Q: The binder covers a largely helical patch on YigI, a bacterial medium/long-chain acyl-CoA thioesterase. The target sequence is MSELFQFGKQVLASQPFSALLGTELEAFEPGKAVLTLAVRDELKQQHGFVHGGVVSYLADNALTYAGGSVLGDSVTSEYKINYLRPALGERLTARATVLSSGQKQAVCQCEVIALNNGEERLVAVAQGTISKVEGKR

The starting design, a 70-residue minibinder, is MSEELEEEAEELMRRVLRVIRESGGGLRRYLPIARSIYRRFKKALKKNDEDANFYLWMLQQMLRFLERQQ

Modelled complex:
């Protein structure tokens, strides 16, 4: 498992959009994925909060990693995100877990936490369906 | 057996990580081996085998990574 986690970190770092945002893999095991990033001014919207698109990206990526960890090659079929609080702080962390899985689909949830001066706040929640990709043809 | 395939996949990952860490080239040379291990995992996959699915997904990510190399 340790080689898988280390390779997962390298795979994430090699994805152009994840590298642009500075996304890091903090935990990765069957049924769970934790992704994190440091907040930079370039990620903020006009009021100084982290842009909702960045929050959504982090949740989506975490859901996909969690679902993929139990399904194999998979894609997000759909997800919904609820923004609960402004994303303010120096770091965002998305913690995704599998709620239920079958042979071809997994339903996953994700919580996005902002760390601000030592205080963690829940800023978004998401739930989505991750679908296995069948490699036919 | 599944344990042997897992060891092969982990060894491949170690080799690829070493090349990357040393700023080495020629990563695409690992494509045939990665494809072979991927196919063998896919063929051996049983219903509800979450550990095997985990390796399968990581191997698919490795294939995509290697295919993008020069």
């Amino acid at each position: 498992m340790s080689e898988l986690f280390q390779f997962g970190k390298q795979v994430l770092a090699s994805q152009p959009f994840s590298a642009l945002l500075g996304t890091e893999l903090e935990a990765f095991e069957p049924g769970k994925a934790v992704l994190t990033l440091a907040v930079r001014d370039e990620l903020k919207q006009q009021h100084g909060f982290v842009h909702g698109g960045v929050v959504s990206y982090l949740a989506d990526n975490a859901l996909t990693y969690a679902g993929g960890s139990v399904l194999g090659d998979s894609v997000t079929s759909e997800y919904k995100i609820n923004y609960l609080r402004p994303a303010l702080g120096e770091r965002l962390t998305a913690r995704a877990t599998v709620l239920s899985s079958g042979q071809k689909q997994a339903v996953c949830q994700c919580e996005v936490i902002a760390l601000n001066n030592g205080e963690e706040r829940l800023v978004a929640v998401a739930q989505g369906t991750i679908s296995k990709v069948e490699g036919k043809r | 057996m599944s344990e042997e395939l897992e060891e092969e996949a982990e060894e491949l990952m170690r080799r690829v990580l070493r090349v990357i860490r040393e700023s080495g080239g020629g990563l695409r040379r690992y494509l045939p081996i990665a494809r072979s291990i991927y196919r063998r995992f896919k063929k051996a996959l049983k219903k509800n085998d979450e550990d095997a699915n985990f390796y399968l997904w990581m191997l698919q990510q490795m294939l995509r990574f290697l295919e993008r190399q020069q």

What is that surface like?

A: The target's first helix presents L4, F7 and V11, which form a nonpolar patch with its F28 and Y65. Its charged E3, D73 and K132 lie around the edges. The binder starts with its first and third helices against this surface. All structures and binding effects here are model predictions, not laboratory measurements. Mutations always refer to the binder, and each candidate is compared with the reference, the best design so far.

Q: Binder R14 forms a salt bridge with target E3, while binder R68 has no steady contact. Imagine a candidate with R14K/R68Y. How would its affinity compare?

A: Predicted affinity is lower than the reference's. The candidate has no reliable pose, so its contacts cannot be read. Shorter lysine may make the bridge less well, but either mutation could be responsible.

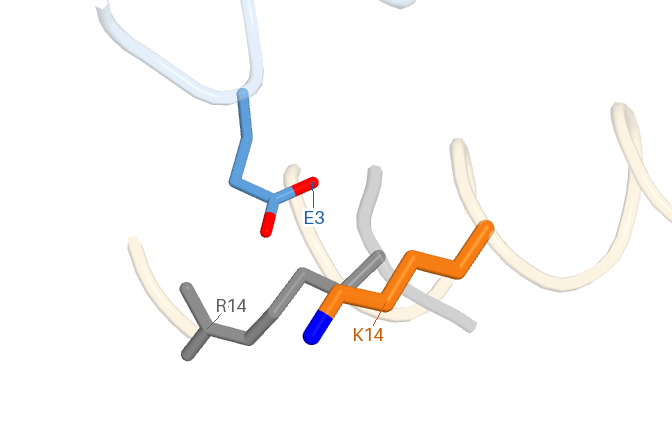
R14K beside target E3, with the old side chain gray, the new one orange and target residues blue. The close-ups each come from a single predicted structure, whose polar contacts are dashed; the description keeps to bonds found in a majority of the models.

Q: Binder Q60, on the third helix, rests against target D73. Does Q60A gain or lose affinity?

A: It gains predicted affinity and becomes the reference. Alanine still touches D73, although binder M58 loses contact with target F7. A small, helix-favoring residue probably fits here without the cost of confining a flexible glutamine.

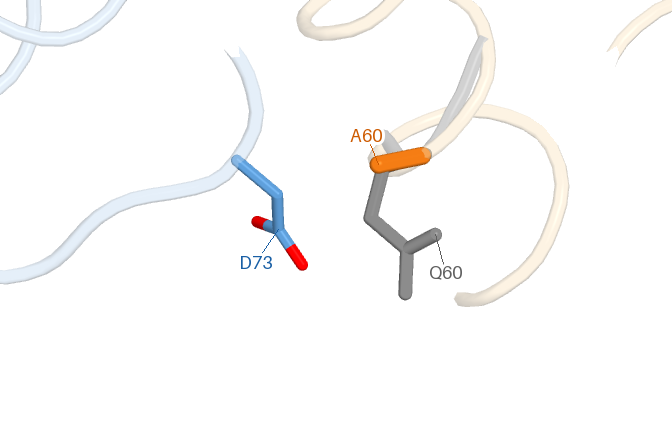
Q60A beside target D73.

Q: Binder W57 lies against target F28, Y65, G68 and G72. Suppose I claim that W57F binds about as well as the reference. True or false?

A: False; it is predicted to bind far better, and is carried forward. Phenylalanine keeps all four partners, and binder M58 regains target F7. Glycines leave the target's backbone exposed to a flat ring, and the smaller ring probably sits there more comfortably.

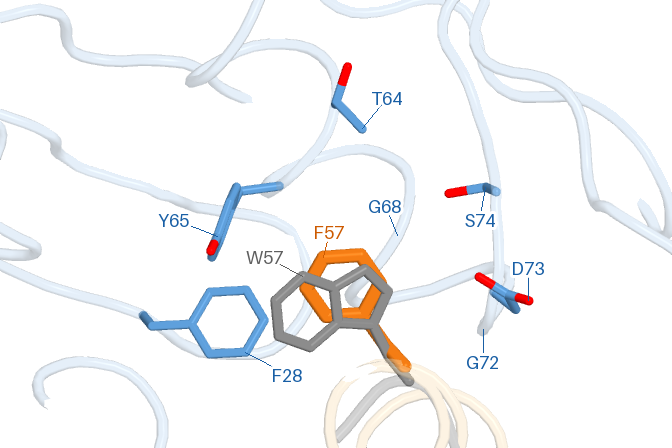
W57F among target F28, Y65, G68, G72 and D73.

Q: Binder N53 hydrogen-bonds to target K132 and the V70 backbone, and touches V70, L71 and G72. Binder F65 leans on target S14. Is N53P/F65E affinity-enhancing, reducing or neutral?

A: Affinity-reducing, in the prediction. Proline keeps the V70 and L71 contacts but neither hydrogen bond, and glutamate only grazes S14. Binder F54 gains a backbone hydrogen bond to target S69, which apparently does not compensate. The blame cannot be divided between the mutations.

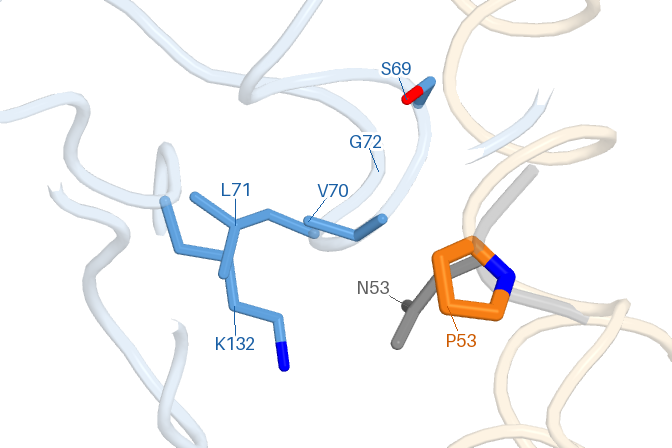
N53P near target V70, L71, G72 and K132.

Q: If N53Y alone replaces that hydrogen-bonding asparagine, how does affinity compare?

A: Predicted affinity is far lower. Tyrosine touches target V70 and L71 but gives up G72 and both hydrogen bonds, and binder E10 leaves target E3. In this setting, the ring seems a poor trade for the polar contacts.

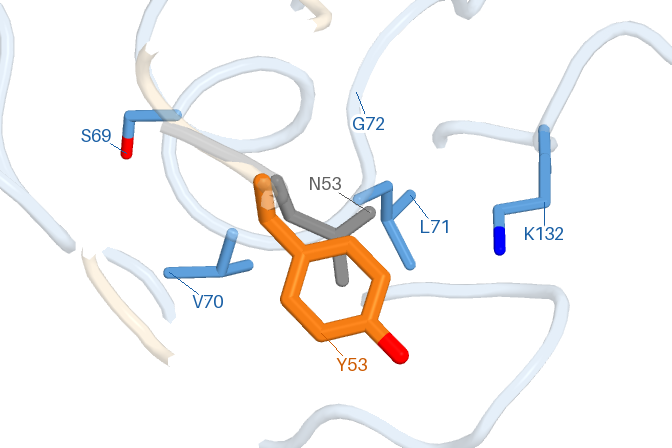
N53Y near target V70, L71, G72 and K132.

Q: Binder Q69, at the end of the third helix, has no lasting contact with the target. Does Q69K gain or lose?

A: It loses predicted affinity. Lysine makes no steady contact either, so the contacts do not explain the drop.

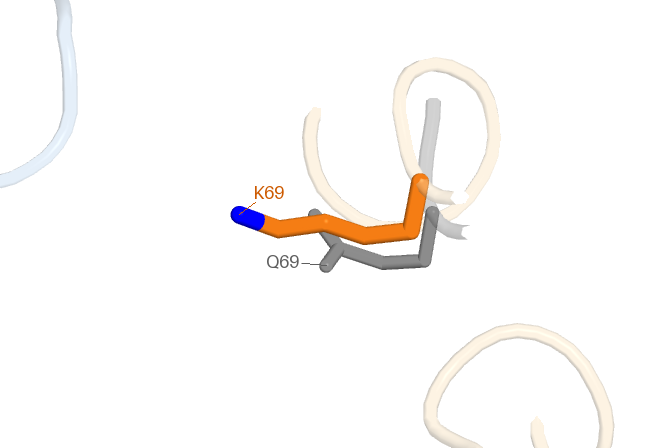
Q69K, with no target residue close enough to draw.

Q: Binder F57 sits on target F28, Y65, G68 and G72. Binder R64 forms a salt bridge with target D73, close to the like-charged target R137. True or false: F57L/R64G binds about as well as the reference?

A: False; it is predicted to bind far worse. Leucine loses Y65, glycine loses the bridge, and binder E10 comes off target E3. Reduced aromatic packing, the missing charge and a helix loosened by glycine could all contribute.

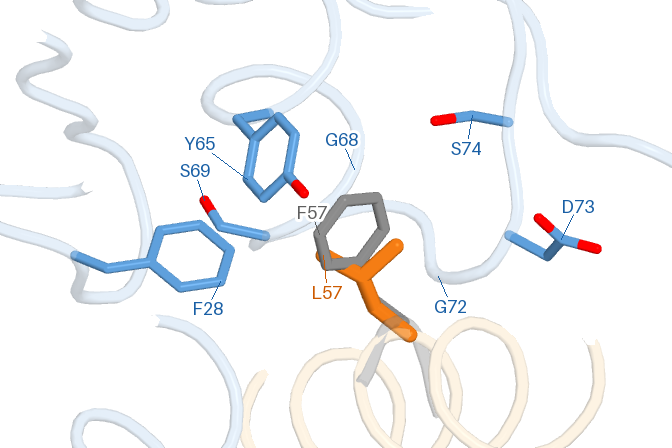
F57L among target F28, Y65, G68 and G72.

Q: How would you categorise F57Y, which adds a hydroxyl to the ring on that same patch?

A: As affinity-reducing, by prediction. The four partners remain, but binder Q61 loses a hydrogen bond to target Q15. Since phenylalanine outperforms both tyrosine and tryptophan, the site seems to prefer a compact ring with no polar group to accommodate.

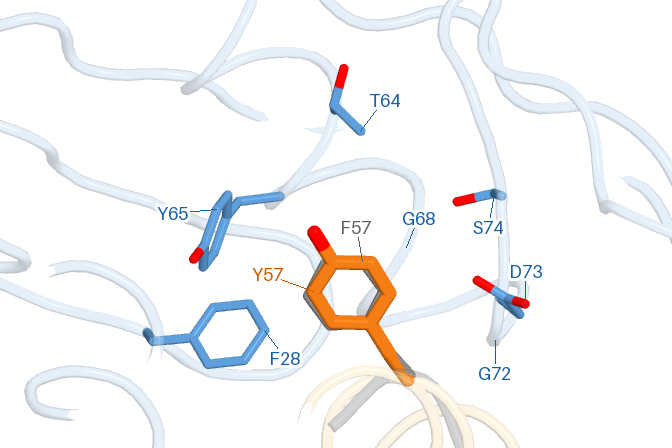
F57Y among target F28, Y65, G68 and G72.

Q: Binder Q61 touches target V11 and hydrogen-bonds to target Q15 and Y65. Binder N53 still bonds to target V70 and K132. How would N53Y/Q61M compare?

A: Predicted affinity is higher, making this the reference. M61 lies against target V11, F28 and Y65, and Y53 against V70 and L71. The pose shifts: binder E8 forms a salt bridge with target K132, and binder Y30 touches target F7 and hydrogen-bonds to Q10. Meanwhile binder E10 and M13 leave the target's first helix.

N53Y alone is strongly unfavorable, so adding Q61M reverses its outcome, perhaps by filling the nonpolar patch and supporting a different seating. Q61M is not tested alone, so whether tyrosine helps is unknown.

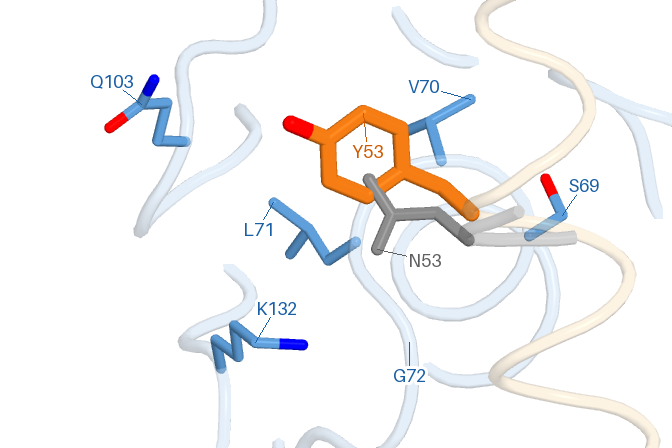
N53Y near target V70, L71, Q103 and K132.

Q: Binder A60 touches target D73 in this pose. Does the reversion A60Q gain or lose?

A: It loses heavily in the prediction. Glutamine still touches D73, but the pose shifts again. Binder E8 and Y30 lose their contacts, while binder M13 and V16 return to the target's first helix. Alanine wins in both backgrounds, suggesting that space here is tight.

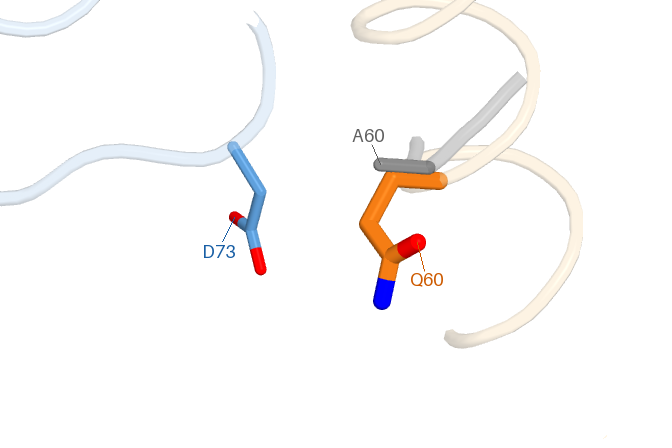
A60Q beside target D73.

Q: Binder E8, on the first helix, pairs with target K132. I claim E8L leaves binding about the same. True or false?

A: False; predicted binding is far worse. Leucine finds no steady partner, and binder M58 loses target F28. A nonpolar side chain cannot complement lysine's charge, so the bridge probably helps hold this pose.

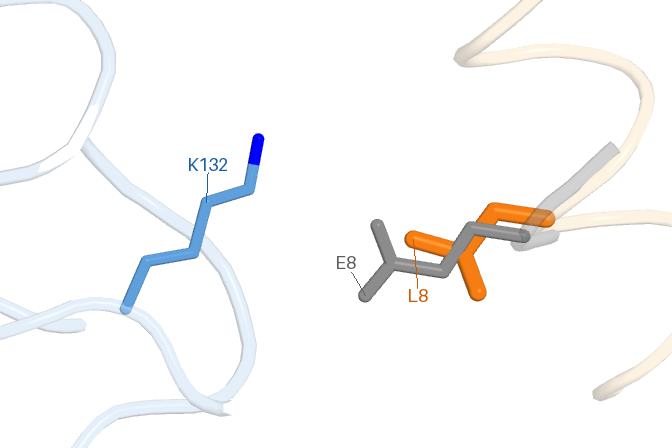
E8L near target K132.

Q: Binder M61 contacts target V11, F28 and Y65, and binder R68 rests on target P16. Which category does M61A/R68M fall into?

A: It is predicted to be affinity-reducing. Alanine only brushes V11, and M68 touches target S14 instead of P16. Binder F57 also loses target D73, and binder M58 loses target L4. Emptying the nonpolar patch is a plausible cause, though neither mutation is isolated.

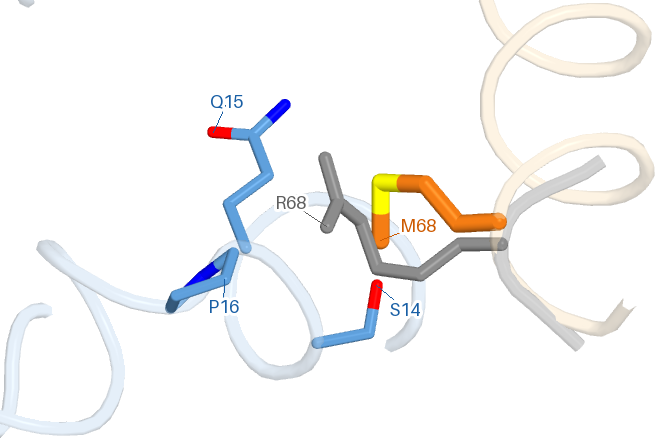
R68M near target S14, Q15 and P16.

Q: Binder M1, in the opening loop, makes no steady contact. How would a candidate with M1S compare?

A: Predicted affinity is roughly unchanged, so the reference stays. Serine also has no steady partner, as expected of a free terminus. Binder M61 loses target F28 without evident cost.

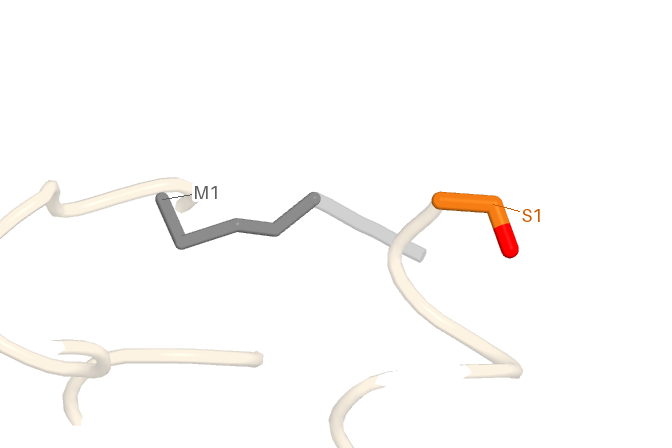
M1S with the old binder laid onto the new pose and no target residue near enough to draw.

Q: Binder I33, on the second helix, packs against target E3, L4 and F7. Does I33L gain or lose?

A: Neither; predicted affinity is conserved, and the mutation is not kept. Leucine holds E3 and F7 but misses L4. Similar nonpolar bulk appears sufficient.

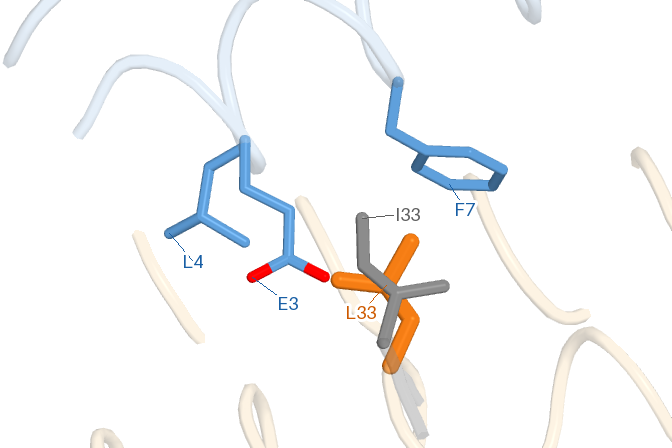
I33L beside target E3, L4 and F7.

Q: True or false: R68Q, replacing the binder arginine on target P16, binds about as well as the reference?

A: True, as modelled, and the reference stands. Glutamine trades the P16 contact for a hydrogen bond to the target's S14 backbone. This edge position apparently does not need a positive charge.

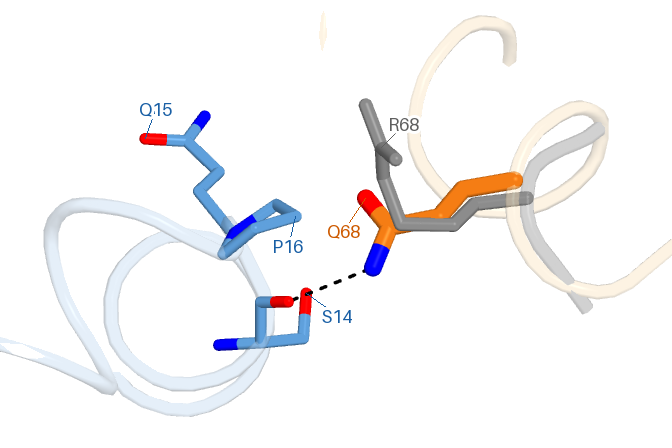
R68Q near target S14, Q15 and P16.

Q: Binder R40, on the second helix, lies against target L4. How would you classify R40F?

A: As strongly affinity-reducing in the prediction. No dependable pose emerges, so the cause is uncertain. Arginine can lay its flexible stem on leucine while keeping its charge in water, which a rigid ring cannot imitate.

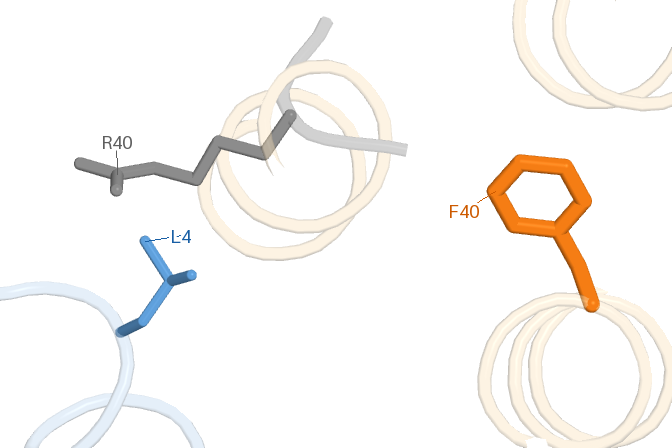
R40F near target L4, with the variant laid onto the earlier design's pose.

Q: Binder M13 now has no steady contact, and binder R68 touches target P16. How would M13Y/R68Q compare?

A: Predicted affinity is comparable, and neither mutation is kept. Tyrosine makes no steady contact, Q68 again bonds to the target's S14 backbone, and binder M61 loses target V11. The outcome matches R68Q alone, suggesting that position 13 matters little in this pose.

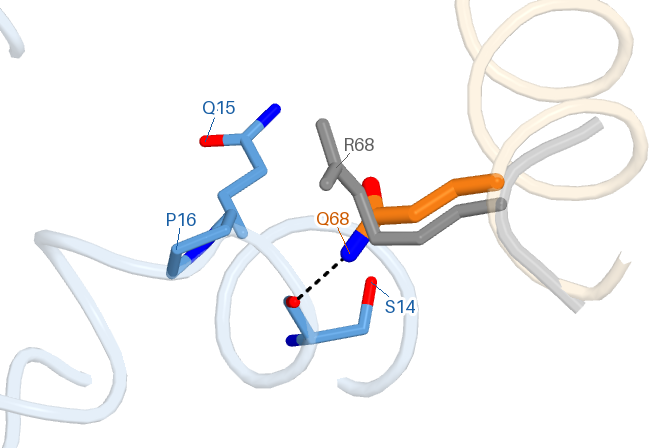
R68Q near target S14, Q15 and P16.

Q: Does M1S/I33L gain or lose, replacing both the binder's free first residue and its isoleucine on target E3, L4 and F7?

A: Neither; predicted affinity holds and the reference is unchanged. Serine just grazes target Q103, and leucine again keeps E3 and F7. Two individually neutral mutations stay neutral together.

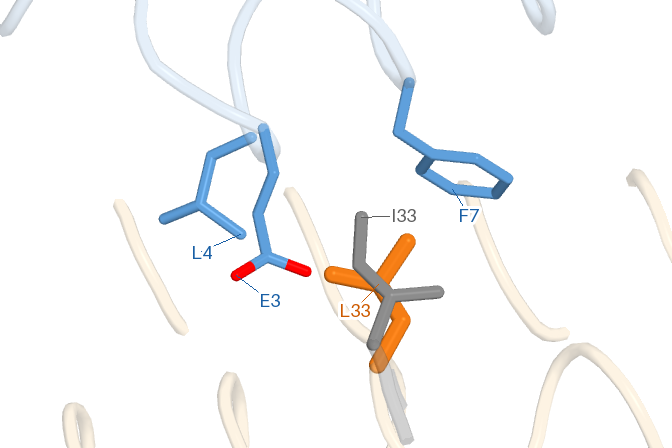
I33L beside target E3, L4 and F7.

Q: True or false: I33P, at that same contact with target E3, L4 and F7, binds about as well as the reference?

A: False; it is predicted to bind far worse. Proline makes no steady contact, and binder M61 loses target F28. Unlike leucine, proline has little reach and lacks the backbone NH that a helix uses, so it may both remove packing and distort the second helix.

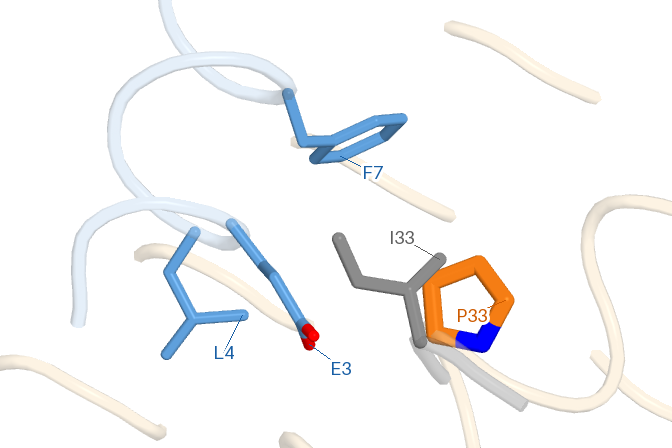
I33P near target E3, L4 and F7.

Q: Which design is best overall?

A: The one carrying N53Y/W57F/Q60A/Q61M. It is predicted to bind far better than the start, with a confidently modelled interface. Its sequence is MSEELEEEAEELMRRVLRVIRESGGGLRRYLPIARSIYRRFKKALKKNDEDAYFYLFMLAMMLRFLERQQ

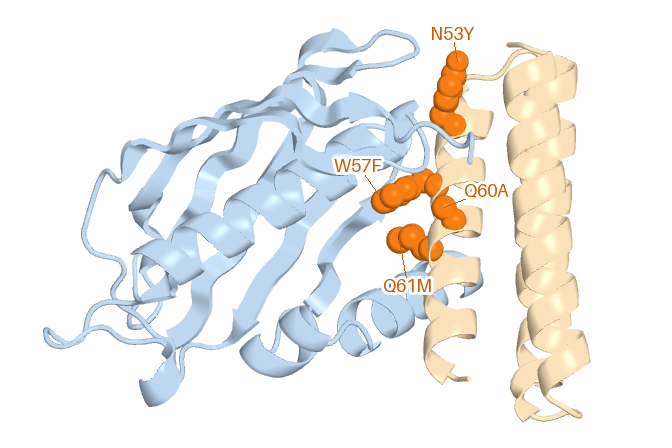
The final complex, with the target pale blue, the binder pale orange and side chains that differ from the start as orange spheres.

Q: What does this target want from a binder?

A: The predictions favor a nonpolar core on the binder's third helix: phenylalanine at 57 over target F28, Y65, G68 and G72, small alanine at 60 beside target D73, and methionine at 61 reaching target V11, F28 and Y65. Binder F54, M58, M62 and F65 extend that surface, though their individual roles are not isolated. Tyrosine at 53 is favored only alongside M61.

On the second helix, they favor isoleucine or leucine at 33 against target F7, and keeping arginine at 40 against target L4. At the rim, they favor glutamate at 8 opposite target K132 and, less certainly, arginine at 64 opposite target D73. Binder positions 1, 13 and 68 tolerate some change.

The predictions argue against larger or more polar rings at 57, glutamine at 60, proline at 33, phenylalanine at 40, lysine at 69 and removing the charge at 8.